Mutating a minibinder against the hydrogenase maturation protein HypC

The binder covers a patch of HypC, from Gammaproteobacteria, formed by the target's N-terminal loop, a short leucine-rich helix, and neighboring strands and loops. Much of this surface is nonpolar, with histidine, glutamine and aspartate side chains offering polar partners.

Target sequence: MCLAIPMKIIELSNNIANCEAAGVRREVSVQLLLDQTIEVGDYILVHLGYAIQKIPAPDAVASRKTYDDMRAALALSKSPRRGKDHA

The binder is a helical protein of 87 residues that faces the patch with its first and third helices.

Starting binder sequence: SNLEALVVFDSPEVNRRLRHFARALKKLGEQNGVSDKELERILREGMRRAEKMADALAKGEARDRLLIRYTMMFALDLFHEKVKEKN

In silico complex, binder last:
């Protein structure tokens, strides 16, 4: 499944960035972006542990809100009700 | 260098970004025992799928951004699958 997650760079060292999304920190390889200038505070799209693209902050904020809204909607659809756990 | 030669698009920026990706993909292949022939197939298929999707969704600069993004995502997915097959 092809899913790229927007994350914010919190710390940057050589080829590794410590990134944050929704309060979760992850180490992300930035080796695919070394041909570009990247800095702490930049937003990046992450796939399979790699930063694949740098994106403008407004786009990242909007994308993150859409993702959060979808997660909230899915959580509501998973509300307690009759399911498979009765067996 | 063989992988970089596969990247031939009209946009200099697309070529620059994806040729950098091709170099990184070669290093990843070496680290994980994936042959150059397999890497070529992975990159070609990634580019083919990405171009089809980008052309369907956008034009101009927006299309080029999607082409770069999806090429990297599809090729990384295929690479990951290949590494799993070897293990």
């Amino acid at each position: 499944m092809c899913l790229a997650i927007p994350m914010k760079i919190i710390e940057l060292s050589n080829n590794i960035a410590n990134c944050e999304a929704a309060g979760v920190r992850r180490e992300v390889s930035v080796q695919l972006l070394l041909d570009q200038t990247i800095e702490v505070g930049d937003y990046i799209l992450v796939h399979l542990g790699y930063a694949i693209q740098k994106i403008p902050a407004p786009d990242a904020v909007a994308s993150r809100k859409t993702y959060d809204d979808m997660r909230a909607a899915l959580a509501l659809s998973k509300s307690p009700r009759r399911g498979k756990d009765h067996a | 260098s063989n992988l970089e030669a596969l990247v031939v698009f009209d946009s200099p920026e697309v070529n620059r970004r994806l040729r950098h990706f091709a170099r990184a993909l070669k290093k990843l292949g070496e680290q994980n025992g994936v042959s150059d022939k397999e890497l070529e197939r992975i990159l070609r298929e990634g580019m083919r799928r990405a171009e089809k999707m980008a052309d369907a969704l956008a034009k101009g600069e927006a299309r080029d951004r999607l082409l770069i993004r999806y090429t990297m995502m599809f090729a990384l997915d295929l690479f990951h699958e290949k590494v799993k097959e070897k293990n």

All structures and binding changes here are computed predictions, not measurements. Each design is made from and compared with the reference, meaning the best design so far, and mutations carry forward only when a design becomes the new reference.

1. Problem: Does mutating arginine 16 to tyrosine leave predicted binding increased, decreased or unchanged? Solution: About unchanged, so the starting binder remains the reference. Arg16, in the binder's first helix, forms a salt bridge with target Asp35, which the uncharged tyrosine only grazes. Binder Ala24 and Leu76 meanwhile gain contact with target Leu32, perhaps offsetting the lost charge pair.

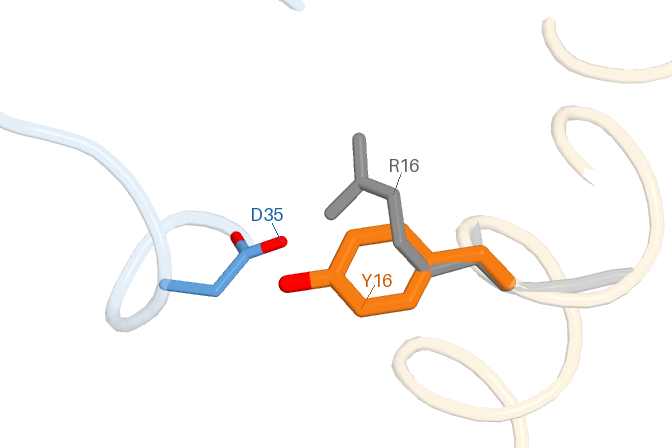
Arginine 16 to tyrosine near target Asp35, with the old binder laid onto the new pose, the old side chain gray, the new one orange and the target blue. In every panel, a dashed line is a polar contact in that particular model; only those that persist from model to model count as bonds in the text.

2. Problem: Which bin suits aspartate 77 to phenylalanine: stronger binder, weaker binder or no change? Solution: Weaker binder, by prediction. Asp77, in the binder's third helix, hydrogen bonds to target His47. A phenyl ring is bulkier and cannot make that bond, which may explain the decline, but the variant cannot be placed reliably on the target, so its contacts are unknown.

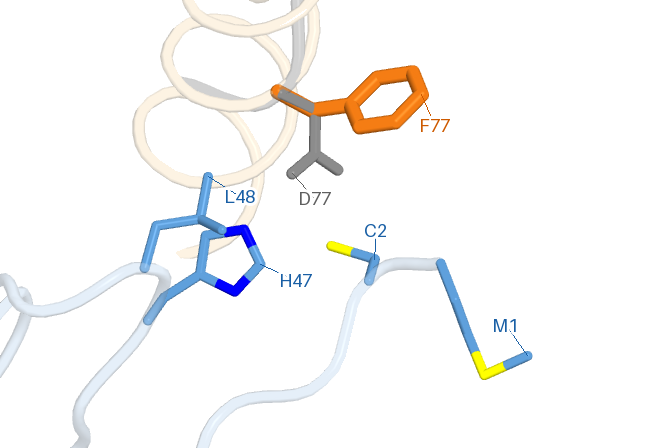
Aspartate 77 to phenylalanine, laid onto the earlier design's pose, with target Met1, Cys2, His47 and Leu48.

3. Problem: Could leucine 76 to histidine, together with aspartate 77 to leucine, give the binder a tighter hold? Solution: No, the predicted hold is far looser. In the reference, binder Leu76 rests against target His47 and Tyr50, beside the hydrogen bond from binder Asp77. The mutations reverse this arrangement of nonpolar and polar groups, plausibly spoiling both interactions. No dependable pose emerges, and the loss cannot be divided between them.

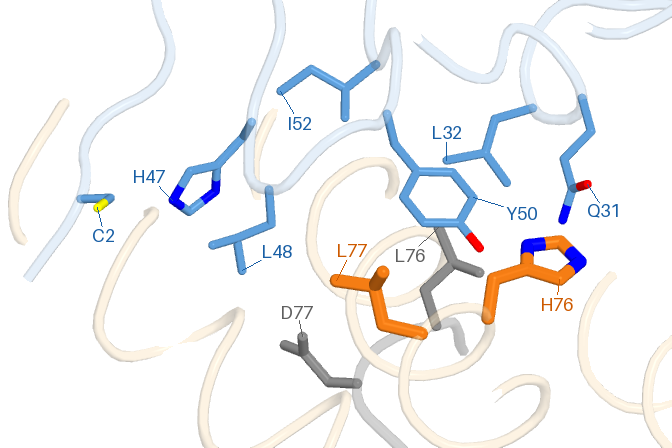
Leucine 76 to histidine and aspartate 77 to leucine, with target residues including Leu32, His47 and Tyr50.

4. Problem: The budget covers only variants that improve predicted binding. Does alanine 50 to glycine qualify? Solution: It qualifies; predicted binding goes up, and this design becomes the reference. Position 50 lies in the binder's second helix, where neither residue keeps a contact with the target. Glycine removes a methyl group and usually makes a helix more flexible, but the contacts do not explain the gain.

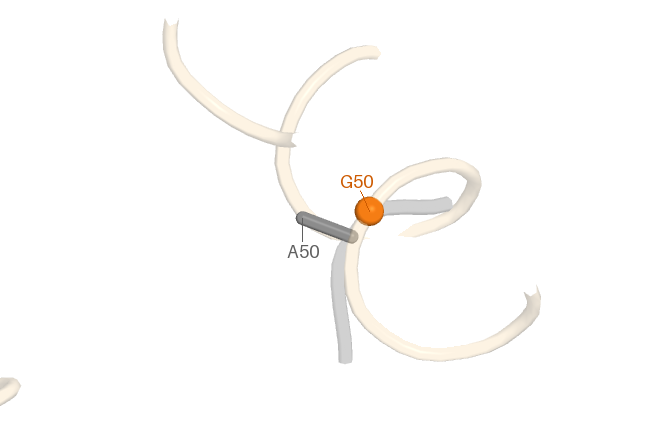
Alanine 50 to glycine, with no target residue close enough to draw.

5. Problem: Imagine the reference with arginine 69 mutated to leucine and leucine 76 to phenylalanine. How would its affinity compare? Solution: Its predicted affinity is much lower. Arg69, in the binder's third helix, lies against target Leu45 and Gln53 and hydrogen bonds to the latter. A leucine side chain cannot supply that bond, while phenylalanine at 76 may crowd target His47 and Tyr50. Either could contribute, and the variant's placement is uncertain.

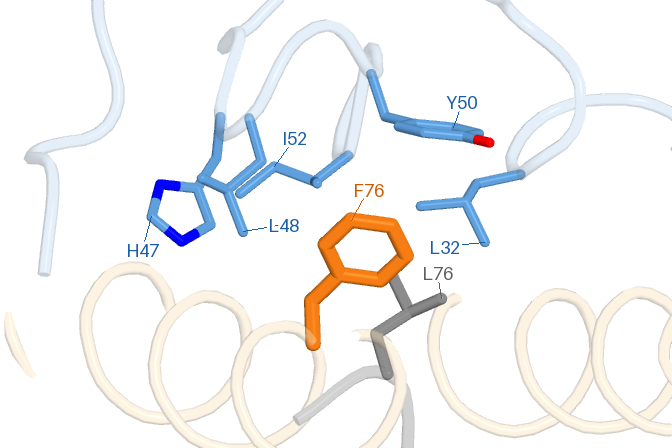
Leucine 76 to phenylalanine, with target Leu32, His47, Leu48, Tyr50 and Ile52.

6. Problem: With leucine 76 to alanine and aspartate 77 to lysine, is predicted binding increased, decreased or unchanged? Solution: Greatly decreased in the prediction. Alanine lacks most of the side chain that binder Leu76 sets against target His47 and Tyr50, and lysine replaces the acidic partner of His47 with a long, positive group. Both losses may matter, although there is no trustworthy pose in which to check.

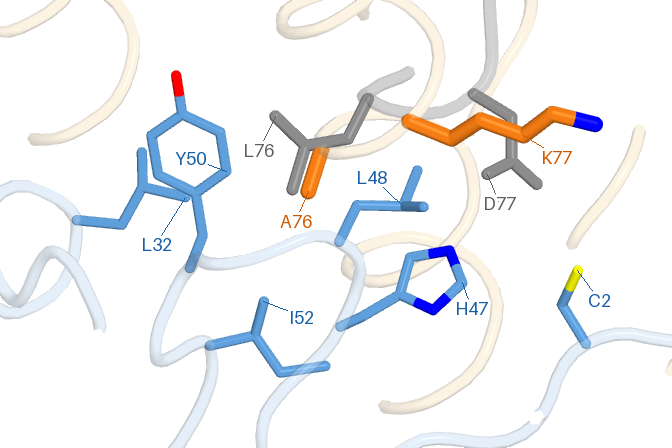
Leucine 76 to alanine and aspartate 77 to lysine, with target residues including Cys2, His47 and Tyr50.

7. Problem: Where does arginine 69 to serine, paired with histidine 80 to methionine, belong: stronger binder, weaker binder or no change? Solution: Weaker binder, as modelled. Binder Ser69 keeps a hydrogen bond to target Gln53 but loses arginine's packing against Leu45 and Gln53. Farther along the third helix, Met80 meets target Leu48 just as histidine does. The lost packing is a likely cause, though neither mutation is tested alone.

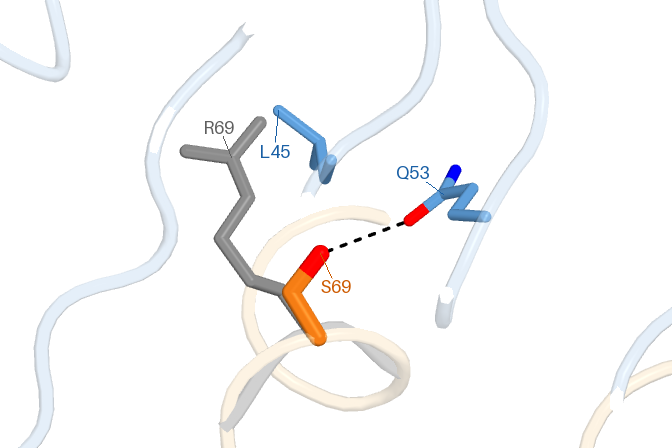
Arginine 69 to serine beside target Leu45 and Gln53, with the old binder laid onto the new pose.

8. Problem: Could leucine 76 to phenylalanine alone tighten the hold on the target? Solution: No, the computed hold is much looser. This mutation is enough for a large loss without its companion from design 5. Both side chains are hydrophobic, so shape probably matters: the rigid ring may not fit where leucine nestles against target His47 and Tyr50. The pose is too uncertain to confirm a clash.

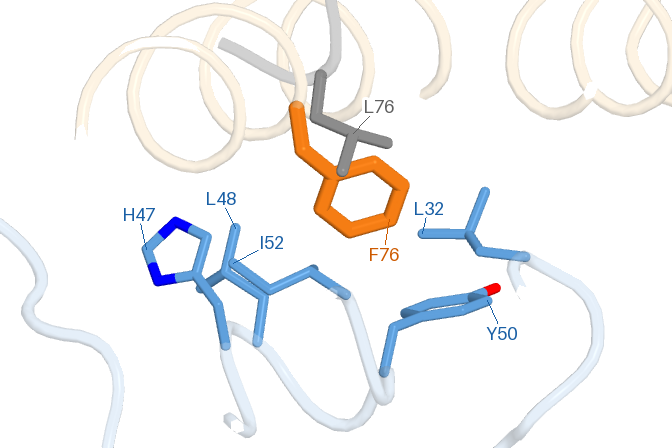
Leucine 76 to phenylalanine, shown with target Leu32, His47, Leu48, Tyr50 and Ile52.

9. Problem: If only predicted improvements are worth paying for, does alanine 75 to serine qualify? Solution: It doesn't; predicted binding is essentially flat. Although it adjoins Leu76 in the binder's third helix, position 75 has no consistent target contact with either side chain. The added hydroxyl appears to have nothing at the interface to engage or disturb.

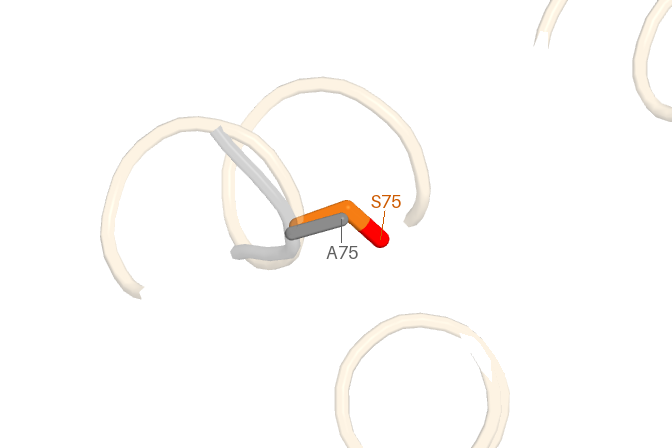
Alanine 75 to serine, with no target residue near enough to show.

10. Problem: Suppose a binder differs from the reference only by arginine 16 to glutamate and aspartate 77 to lysine. How would its affinity compare? Solution: Lower affinity is predicted. Binder Glu16 loses the salt bridge to target Asp35, whose negative charge it now shares. Binder Lys77 only brushes target Cys2, His47 and Leu48, without aspartate's hydrogen bond. The backbone of binder Met73 gains a hydrogen bond to target His47, apparently too little to offset the paired charge reversals.

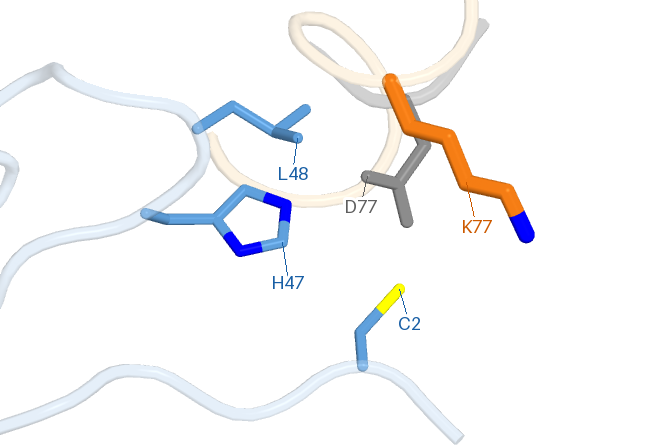
Aspartate 77 to lysine, with target Cys2, His47 and Leu48.

11. Problem: Do arginine 16 to lysine and aspartate 77 to methionine together increase binding, decrease it or leave it unchanged? Solution: Predicted binding decreases sharply. Lysine keeps the positive charge that pairs with target Asp35, whereas methionine removes the carboxylate that bonds to target His47. Chemistry therefore casts more suspicion on binder position 77, but the mutations come together and yield no reliable complex to inspect.

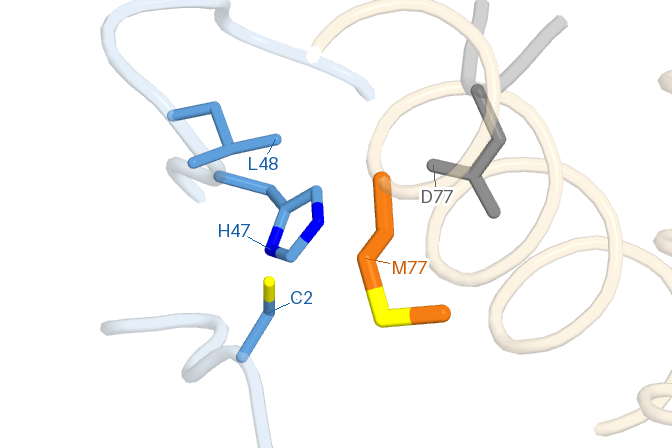
Aspartate 77 to methionine, with target Cys2, His47 and Leu48.

12. Problem: How does methionine 73 to alanine sort: stronger binder, weaker binder or no change? Solution: A weaker binder is expected. From the binder's third helix, Met73 reaches target Cys2, Leu3, Ala4, His47 and Ile52, spanning the N-terminal loop and the strands. Alanine retains Cys2 and His47 and adds a backbone hydrogen bond to His47, but it seems too short to fill the space methionine occupies.

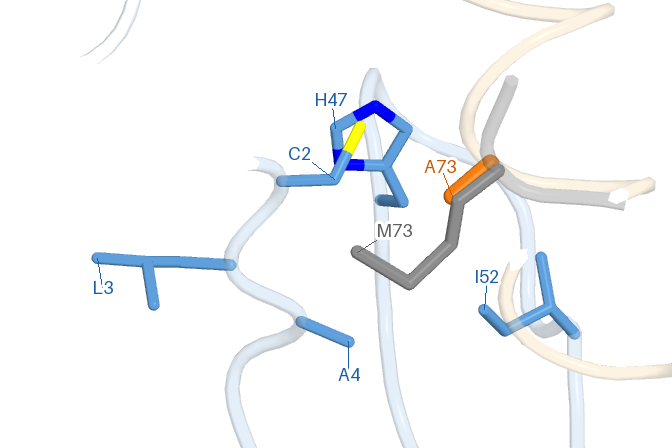
Methionine 73 to alanine, with target Cys2, Leu3, Ala4, His47 and Ile52.

13. Problem: Might tyrosine 70 to valine give a tighter hold? Solution: No, the modelled hold is looser. Neither residue at this position in the binder's third helix touches the target consistently, so the contacts offer no explanation. Valine is smaller and branches close to the backbone, which might unsettle the helix or its packing within the binder.

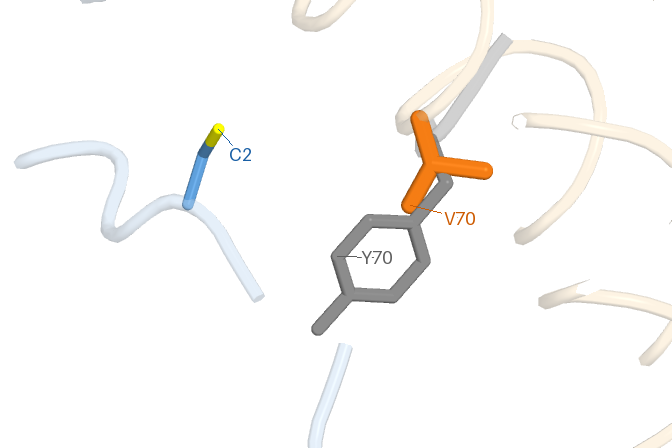
Tyrosine 70 to valine, with target Cys2.

14. Problem: On a budget reserved for better predicted binders, does methionine 73 to threonine earn a place? Solution: It doesn't; predicted binding goes down. Binder Thr73 keeps only target His47, giving up the N-terminal loop and Ile52. Binder His20 gains contact with target Leu32 and a hydrogen bond to the backbone of Gln31, but these do not appear to compensate. As with alanine, the likely shortcoming is reach.

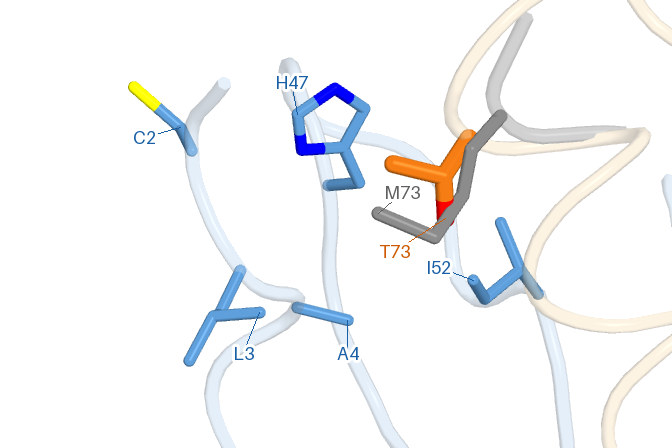
Methionine 73 to threonine, with target Cys2, Leu3, Ala4, His47 and Ile52.

15. Problem: Picture the reference with lysine 59 mutated to serine and isoleucine 68 to threonine. How would its affinity compare? Solution: Predicted affinity is higher, and this design, which retains Gly50, becomes the reference. Binder position 59 sits in a loop without lasting target contact, and position 68, in the third helix, only skims target Gln53 before and after. The new contacts arise in the first helix, where binder Arg16, Arg17 and His20 hydrogen bond to the target backbone at Asp35, Leu32 and Gln31, respectively. The binder may seat itself a little differently, but neither mutation can be credited alone.

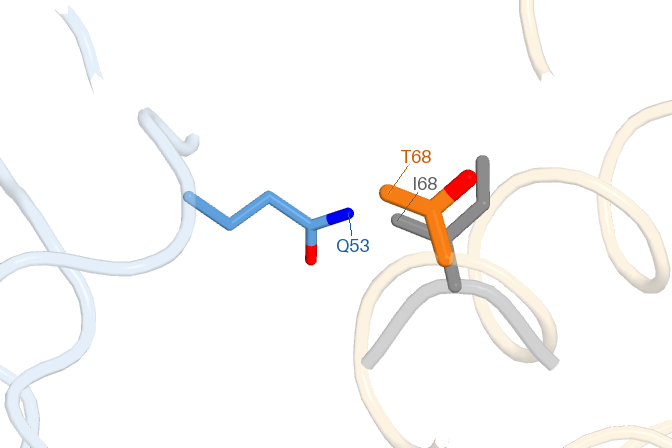
Isoleucine 68 to threonine, with target Gln53.

16. Problem: After mutating alanine 24 to valine, is binding increased, decreased or unchanged? Solution: Predicted binding is greatly increased, making this the new reference. Ala24, in the binder's first helix, scarcely reaches target Leu32, whereas valine presses against both Gln31 and Leu32. Its extra methyl groups probably fill a gap beside the target's short helix, outweighing a lost contact between binder Arg17 and target Gln36.

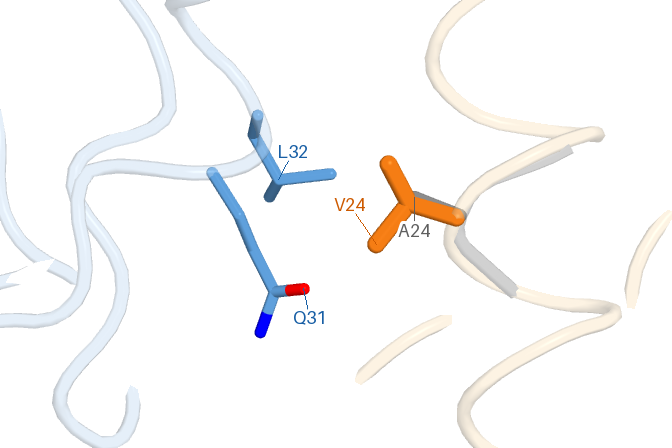
Alanine 24 to valine, with target Gln31 and Leu32.

17. Problem: Which bin takes methionine 53 to glutamate: stronger binder, weaker binder or no change? Solution: No appreciable change is predicted, and the reference stands. Position 53, in the binder's second helix, makes no persistent target contact as either residue, which may be why the new charge is tolerated.

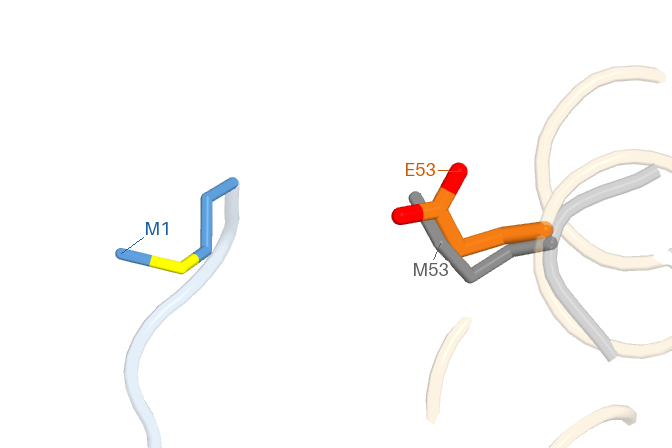
Methionine 53 to glutamate, with target Met1.

The best design overall is design 16, which carries alanine 50 to glycine, lysine 59 to serine, isoleucine 68 to threonine and alanine 24 to valine. Its interface is modelled with confidence, and its predicted binding is far better than that of the starting binder.

Final binder sequence: SNLEALVVFDSPEVNRRLRHFARVLKKLGEQNGVSDKELERILREGMRRGEKMADALASGEARDRLLTRYTMMFALDLFHEKVKEKN

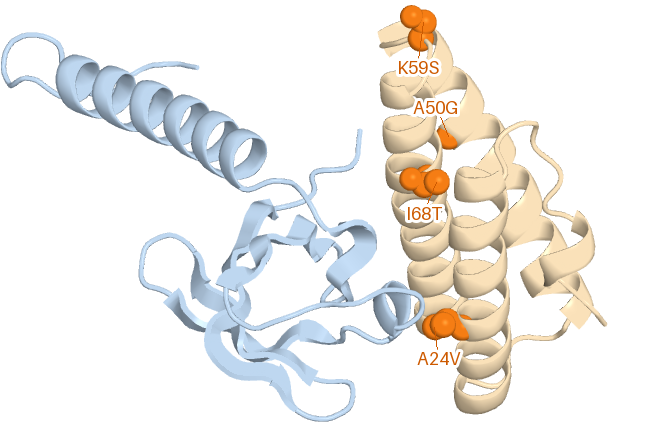
The whole final complex, with the target pale blue, the binder pale orange and the side chains that differ from the start as orange spheres.

Against this target, the predictions favor a third helix that combines fitted nonpolar side chains with polar partners. Binder Met73 supplies a long, flexible reach from the target's N-terminal loop to Ile52, Leu76 fits against target His47 and Tyr50, and Asp77 offers a short, acidic partner for His47. Binder Arg69 adds packing and a hydrogen bond at target Gln53, although it is never mutated alone.

In the first helix, the predictions favor a compact hydrophobic residue, Val24, against target Gln31 and Leu32. Nearby, binder Arg16, Arg17 and His20 bond to the target backbone, and both arginines pair with target Asp35, though tyrosine is tolerated at 16 in the starting binder. Binder Gly50 and the pair Ser59 and Thr68 are favored for less clear reasons, with Thr68 hydrogen bonding to target Gln53 in the final model. The binder changes to avoid, by these predictions, are shortening Met73, putting phenylalanine at 76, replacing Asp77 with a nonpolar or positive residue, and exchanging Tyr70 for valine.